The target is UPF0235 protein F4Y98_03630.

Target sequence: MPTARITVQVTPRASHEEILGFEEDALRVRVTAPPARDRANRALERLLARRLDLRPSAVQVVSGQTVRRKVVEIEGLEEAEVRSRLGGDSG

Starting binder sequence: SMTERILRRIARRVLRELGLDAERDFSEEIREFRDYFEEAESLEEKEDVAVDNVNYIVERKFGIKMTLELRLEIDRLAERAAREILQ

All structures and binding effects here are computed rather than measured, and they may be mistaken.

Q: In the first trial, what does p.Leu68Lys in the binder's helix 4 do?

A: It is predicted to leave binding about the same. Leu68 rests against target Leu20, whereas lysine hydrogen-bonds to that residue's backbone, and binder Asn55 gains a hydrogen bond to target Arg30. The polar gains may simply offset the lost hydrophobic contact. The starting design remains the reference, the best design so far.

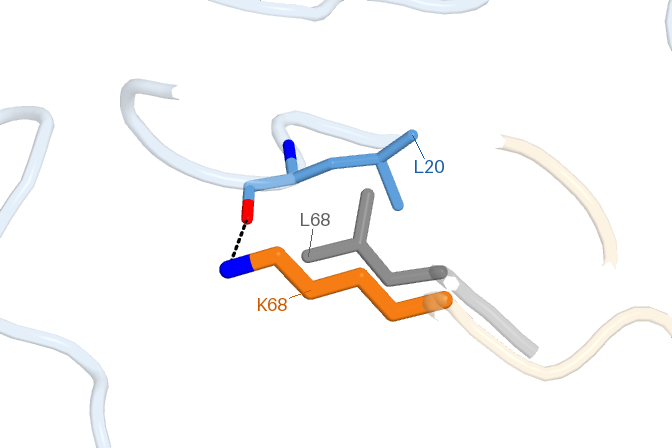
The p.Leu68Lys mutation beside target Leu20, with the old side chain gray, the new one orange and the target blue. Only one of the repeated predictions is pictured each time, with dashes for its possible hydrogen bonds; some don't hold up in repeat predictions, and the text doesn't count them.

Q: How does p.Glu32Met/p.Glu44Asp/p.Asn55Met, spanning helices 2 and 3, fare?

A: This variant is far less likely to bind, by the model, and is dropped. In the reference, Glu32 forms a salt bridge with target Arg13, Glu44 lies against target Val67, and Asn55 touches target Thr11. Methionine cannot keep the salt bridge, and aspartate has a shorter reach. The variant has no reliable placement, however, and no single mutation can be blamed.

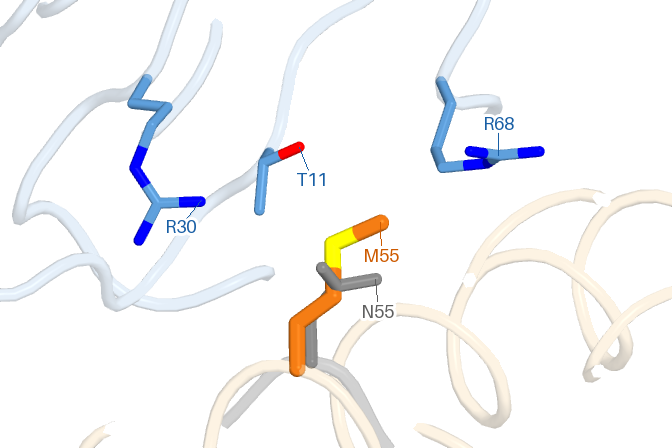
The p.Asn55Met mutation laid onto the reference pose, near target Thr11, Arg30 and Arg68.

Q: What follows from p.Tyr56Gln in helix 3?

A: A much weaker binder is expected, so the reference stands. Tyr56 both lies against target Arg13 and hydrogen-bonds to it, while the glutamine variant cannot be positioned with confidence. Glutamine can form hydrogen bonds too, which suggests that the broad aromatic ring, a good partner for arginine, is what is missed.

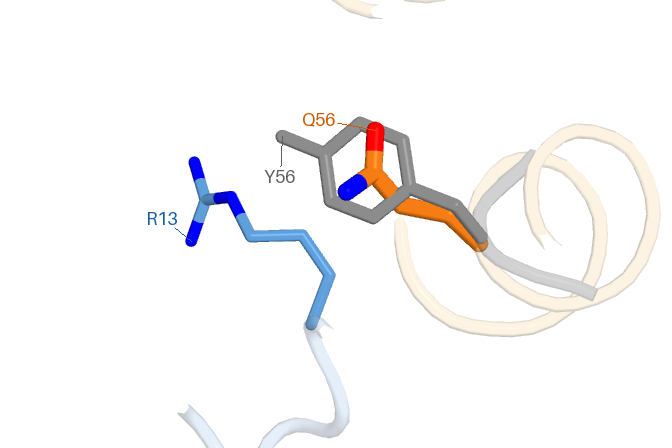
The p.Tyr56Gln mutation overlaid on the reference pose beside target Arg13.

Q: What is the effect of p.Leu72Val in helix 4?

A: It is predicted to boost binding, and the variant becomes the reference. Valine touches target Glu23 just as leucine does. The gains are nearby: binder Arg71 now meets and hydrogen-bonds to target Thr11, and binder Asp75 hydrogen-bonds to target Gln9. The smaller side chain may let helix 4 settle more closely against the target's strands.

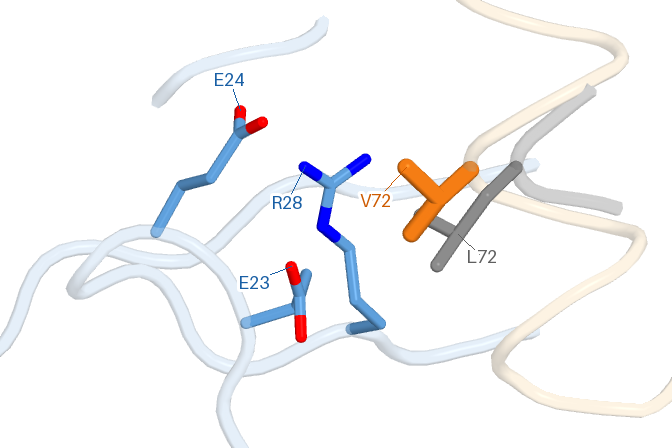
The p.Leu72Val mutation with target Glu23, Glu24 and Arg28.

Q: What happens with p.Glu44Tyr/p.Glu59Trp/p.Glu79Pro, in helices 3 and 4?

A: The set is computed to be highly unfavorable and is not kept. In the reference, Glu44 touches target Val67, Glu59 hydrogen-bonds to target Ser15 and pairs with target Arg30, and Glu79 pairs with target Arg68. No dependable complex emerges for the variant. Removing acids from an arginine-rich site could be responsible, as could added bulk or a proline within a helix.

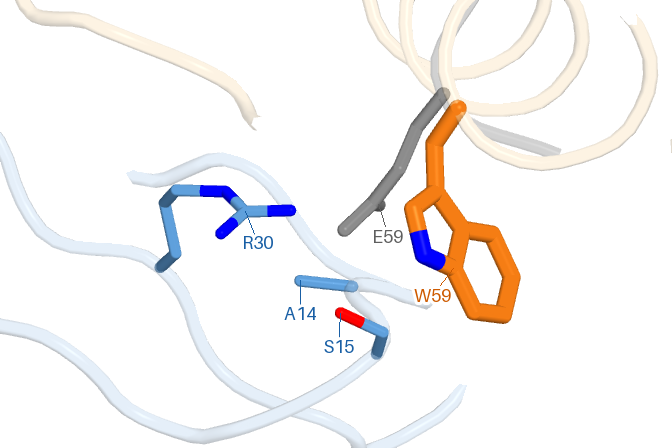
The p.Glu59Trp mutation superimposed on the reference pose, near target Ala14, Ser15 and Arg30.

Q: How does the complex respond to p.Asp48Gln in helix 3?

A: The mutation is predicted to destabilize it severely and is discarded. Asp48 nestles against target Val67 and Arg68 and hydrogen-bonds to the latter's backbone. With glutamine, the binder's position becomes uncertain. A short, negatively charged side chain probably suits this loop better than a longer, neutral one.

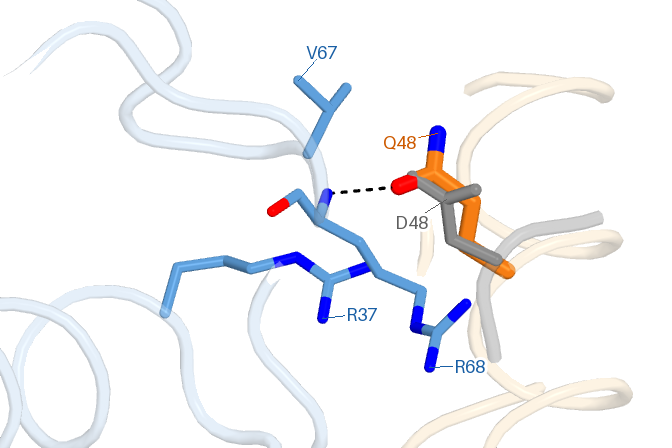
The p.Asp48Gln mutation with target Arg37, Val67 and Arg68.

Q: What comes of p.Asp48Tyr/p.Glu59Met/p.Val72Asn, in helices 3 and 4?

A: Binding is predicted to diminish sharply, and the reference is unchanged. The mutations replace Asp48 at the target's Val67–Arg68 loop, Glu59 at target Ser15 and Arg30, and Val72 beside target Glu23. The new contacts cannot be read because the placement is unreliable. Losing Asp48 is a plausible cause, given the previous trial, but the others may contribute.

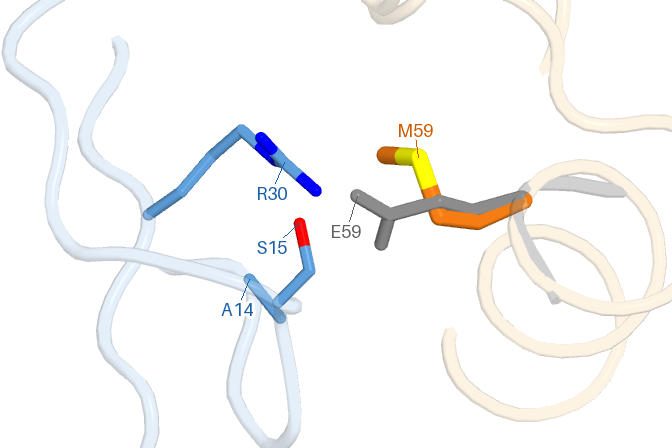
The p.Glu59Met mutation laid onto the reference pose, with target Ala14, Ser15 and Arg30.

Q: How does p.Val51Ile/p.Leu68Val/p.Arg71Asn, in helices 3 and 4, compare with the reference?

A: It is expected to be a much stronger binder and takes over as the reference. Ile51 keeps valine's contact with target Arg68, and binder Val68 keeps leucine's contacts with target Leu20, Glu23 and Arg28. Arg71 sits against target Arg30 and near the like charge of target Arg68. Asn71 loses those encounters, still meets target Thr11 and Leu20, and adds a hydrogen bond to target Arg28.

Binder Val72 also reaches target Arg28, although binder Asp75 loses its bond to target Gln9 and binder Glu79 its salt bridge. Relief of charge repulsion is a reasonable explanation, but this trial cannot divide the credit.

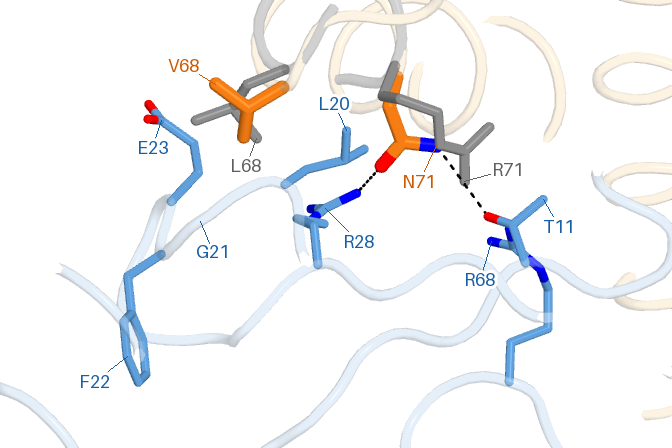
The p.Leu68Val and p.Arg71Asn mutations among target Thr11, Leu20, Glu23, Arg28 and Arg68.

Q: What does p.Ile51Val/p.Asp52Glu/p.Glu59Leu do in helix 3?

A: It makes the design far less likely to bind, by the model, and is set aside. In the reference, Ile51 leans on target Arg68, Asp52 pairs with that arginine and touches target Pro12, and Glu59 engages target Ser15 and Arg30. The variant finds no trustworthy pose. Leucine cannot reproduce the polar bonds of Glu59, but its effect is inseparable from the other mutations.

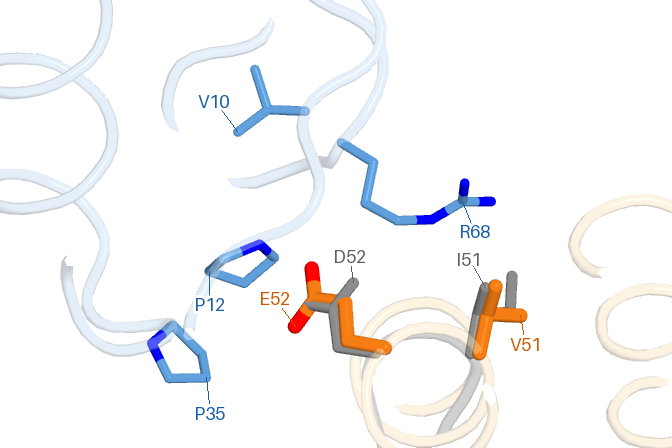
The p.Asp52Glu and p.Ile51Val mutations near target Val10, Pro12, Pro35 and Arg68.

Q: What is the result of p.Val68Leu, which restores the starting residue in helix 4?

A: It is predicted to stabilize the complex, and this variant is the new reference. Both side chains touch target Leu20 and Arg28, but leucine meets target Gly21 in place of Glu23. Binder Asp75 regains its hydrogen bond to target Gln9. Leucine's longer reach seems to suit this patch, so the earlier triple mutant probably owes its gain to Ile51, Asn71 or both.

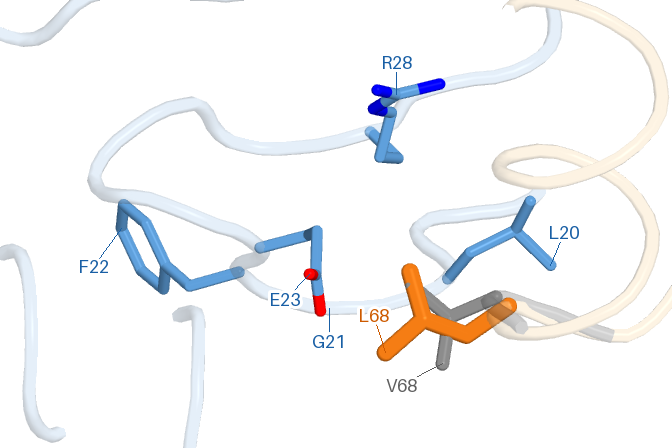
The p.Val68Leu mutation beside target Leu20, Gly21, Glu23 and Arg28.

Q: What about p.Leu68Met at the same position?

A: Predicted binding is essentially unchanged, and leucine stays. Methionine keeps the contacts with target Leu20 and Gly21 and exchanges Arg28 for Phe22. Binder Asp52 gains packing against target Arg68, while binder Asp75 loses its bond to target Gln9. A flexible hydrophobic chain of similar size apparently covers this surface equally well.

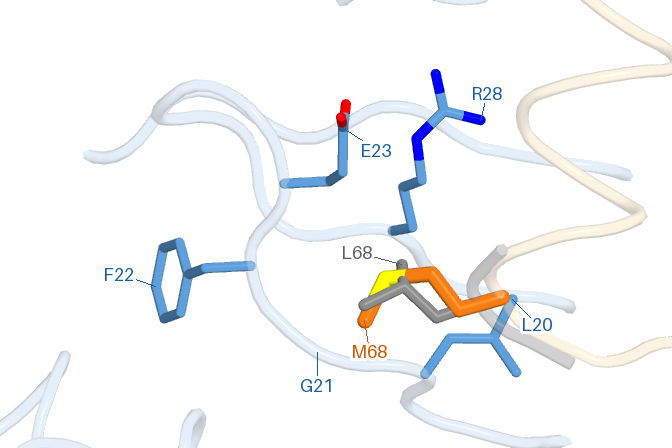
The p.Leu68Met mutation with target Leu20, Gly21, Phe22 and Arg28.

Q: How does p.Tyr56Pro in helix 3 turn out?

A: It is computed to be unfavorable and is not adopted. Proline only grazes target Arg13, giving up tyrosine's packing and hydrogen bond. A new salt bridge from binder Glu45 to target Arg37 evidently does not compensate. This again points to the value of the aromatic ring, though the contacts do not explain why proline costs less than glutamine.

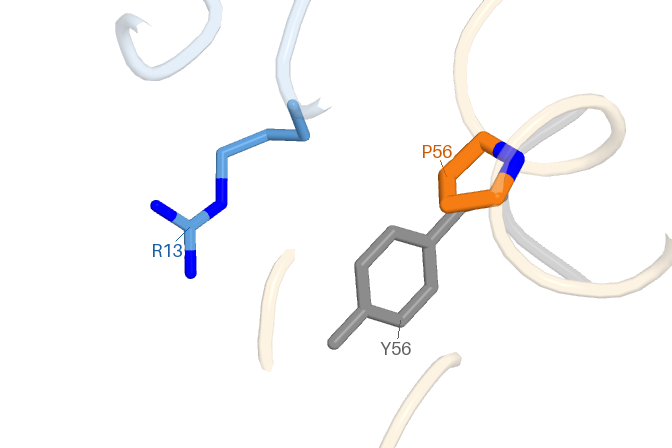
The p.Tyr56Pro mutation next to target Arg13.

Q: What does p.Asn55Arg in helix 3 bring?

A: A far weaker binder is expected, and Asn55 is retained. Arginine keeps the contact with target Thr11 and adds a hydrogen bond there, but brings positive charge close to target Arg68. That residue's salt bridge moves from binder Asp52 to Asp48. Binder Tyr56 loses its hydrogen bond to target Arg13, and binder Leu68 leaves target Gly21. Repulsion and bulk probably unsettle the surrounding interface.

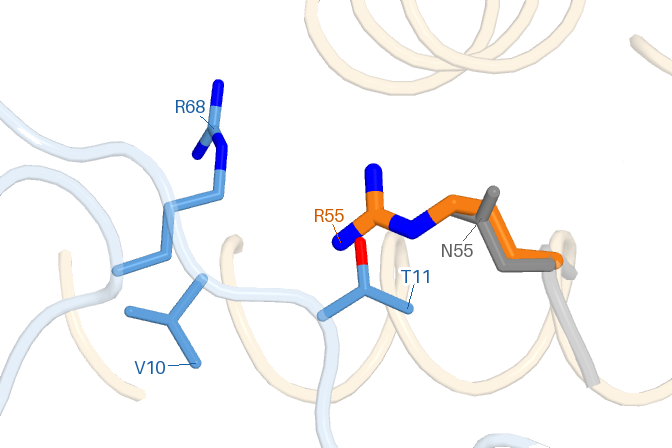
The p.Asn55Arg mutation near target Val10, Thr11 and Arg68.

Q: And how does p.Asn55Tyr fare?

A: It is predicted to diminish binding, so the reference holds. Tyrosine still touches target Thr11, but binder Asn71 loses its hydrogen bond to that residue, binder Val72 leaves target Arg28, and binder Arg60 approaches the like charge of target Arg13. New contacts from binder Leu68 to target Glu23 and binder Glu79 to target Arg68 appear insufficient. Large side chains seem to fit poorly here, with arginine's charge perhaps adding to the cost.

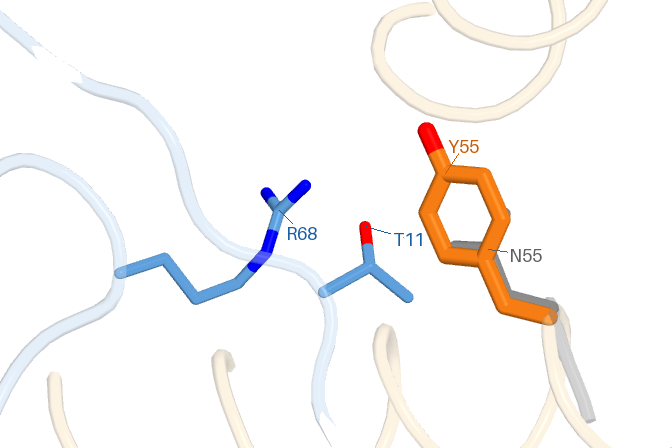
The p.Asn55Tyr mutation with target Thr11 and Arg68.

Q: What is the outcome of p.Leu68Glu in helix 4?

A: The variant is less likely to bind, by the model, and is not carried forward. Glutamate touches only target Leu20, giving up leucine's contacts with Gly21 and Arg28. Binder Asp52 gains packing on target Arg68, but binder Asp75 loses its bond to target Gln9. Since lysine is tolerated in the starting design, the trouble may be negative charge near target Glu23, or too little hydrocarbon, rather than charge as such.

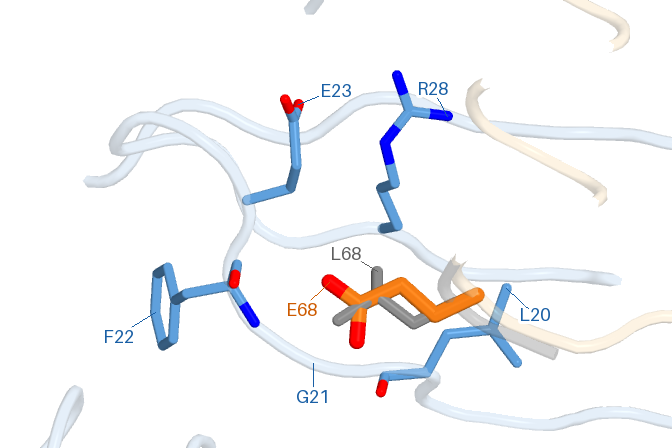
The p.Leu68Glu mutation beside target Leu20, Gly21, Glu23 and Arg28.

Q: What does p.Asp52Val in helix 3 change?

A: The effect is computed to be about neutral, so Asp52 remains. Valine keeps the contact with target Pro12 and lies against target Arg68 in place of the salt bridge. Binder Asp48 takes over that bridge, which may explain the tolerance. Binder Phe33 loses touch with target Pro35, and binder Asp75 no longer bonds to target Gln9.

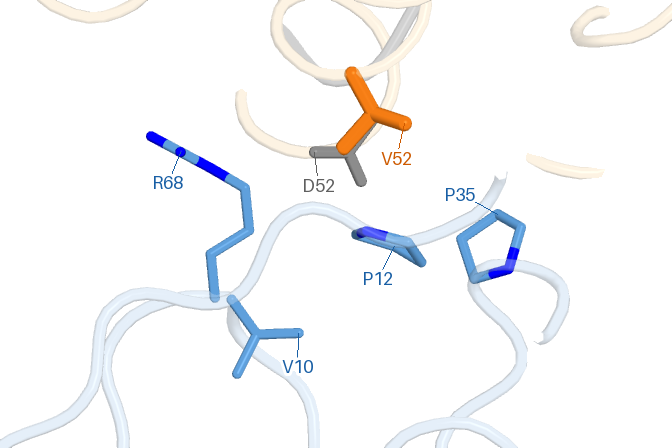
The p.Asp52Val mutation with target Val10, Pro12, Pro35 and Arg68.

Q: How does p.Arg60Glu/p.Met66Ile/p.Asn71Met, running from helix 3 through a loop into helix 4, perform?

A: It is expected to bind about as well as the reference, which stays in place. Arg60 touches target Ser15, whereas Glu60 has no lasting contact. Ile66 rests on target Arg30 as methionine does. Met71 gives up asparagine's hydrogen bonds to target Thr11 and Arg28 and lies against target Leu20, Arg28 and Arg30. Packing may substitute for those bonds, though opposing effects among the mutations could also cancel.

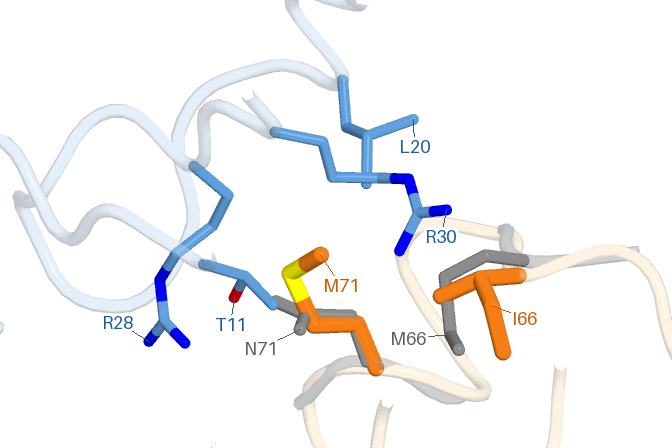
The p.Asn71Met and p.Met66Ile mutations near target Thr11, Leu20, Arg28 and Arg30.

The best design overall carries p.Val51Ile/p.Arg71Asn/p.Leu72Val. It is expected to be a much stronger binder than the starting design, and its interface is modelled with confidence.

Final binder sequence: SMTERILRRIARRVLRELGLDAERDFSEEIREFRDYFEEAESLEEKEDVAIDNVNYIVERKFGIKMTLELNVEIDRLAERAAREILQ

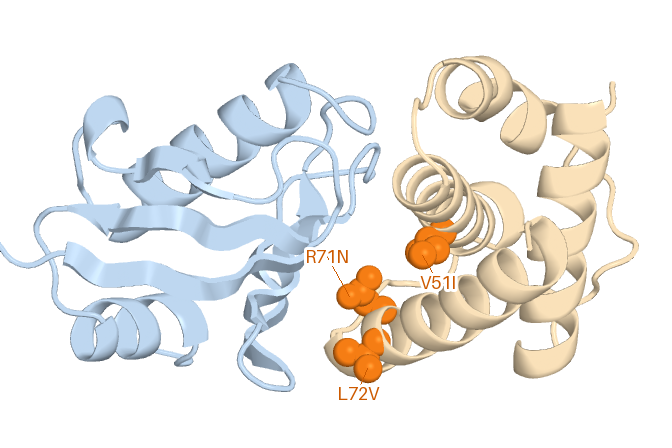
The whole final complex, with the target pale blue, the binder pale orange and the side chains that differ from the start as orange spheres.

For this arginine-rich site, the predictions favor an acidic binder face with well-fitted uncharged side chains. In helix 3, the clearest preferences are a short acid at 48 for the target's Val67–Arg68 loop, tyrosine at 56 against target Arg13, and a compact residue such as asparagine at 55. Glu59, which links target Ser15 and Arg30, looks worth keeping, although it is only ever changed alongside other residues. Position 52 accepts aspartate or valine.

In helix 4, the predictions favor leucine or methionine at 68 over target Leu20 and Gly21, and valine rather than leucine at 72. Asp75 pairs with target Arg28 and Arg68 but is untested. An uncharged residue at 71 and isoleucine at 51 are supported only in combination with other mutations.

The predictions argue against bulk at binder position 55, positive charge close to target Arg68, glutamate or valine at binder position 68, and giving up binder Asp48 or Tyr56.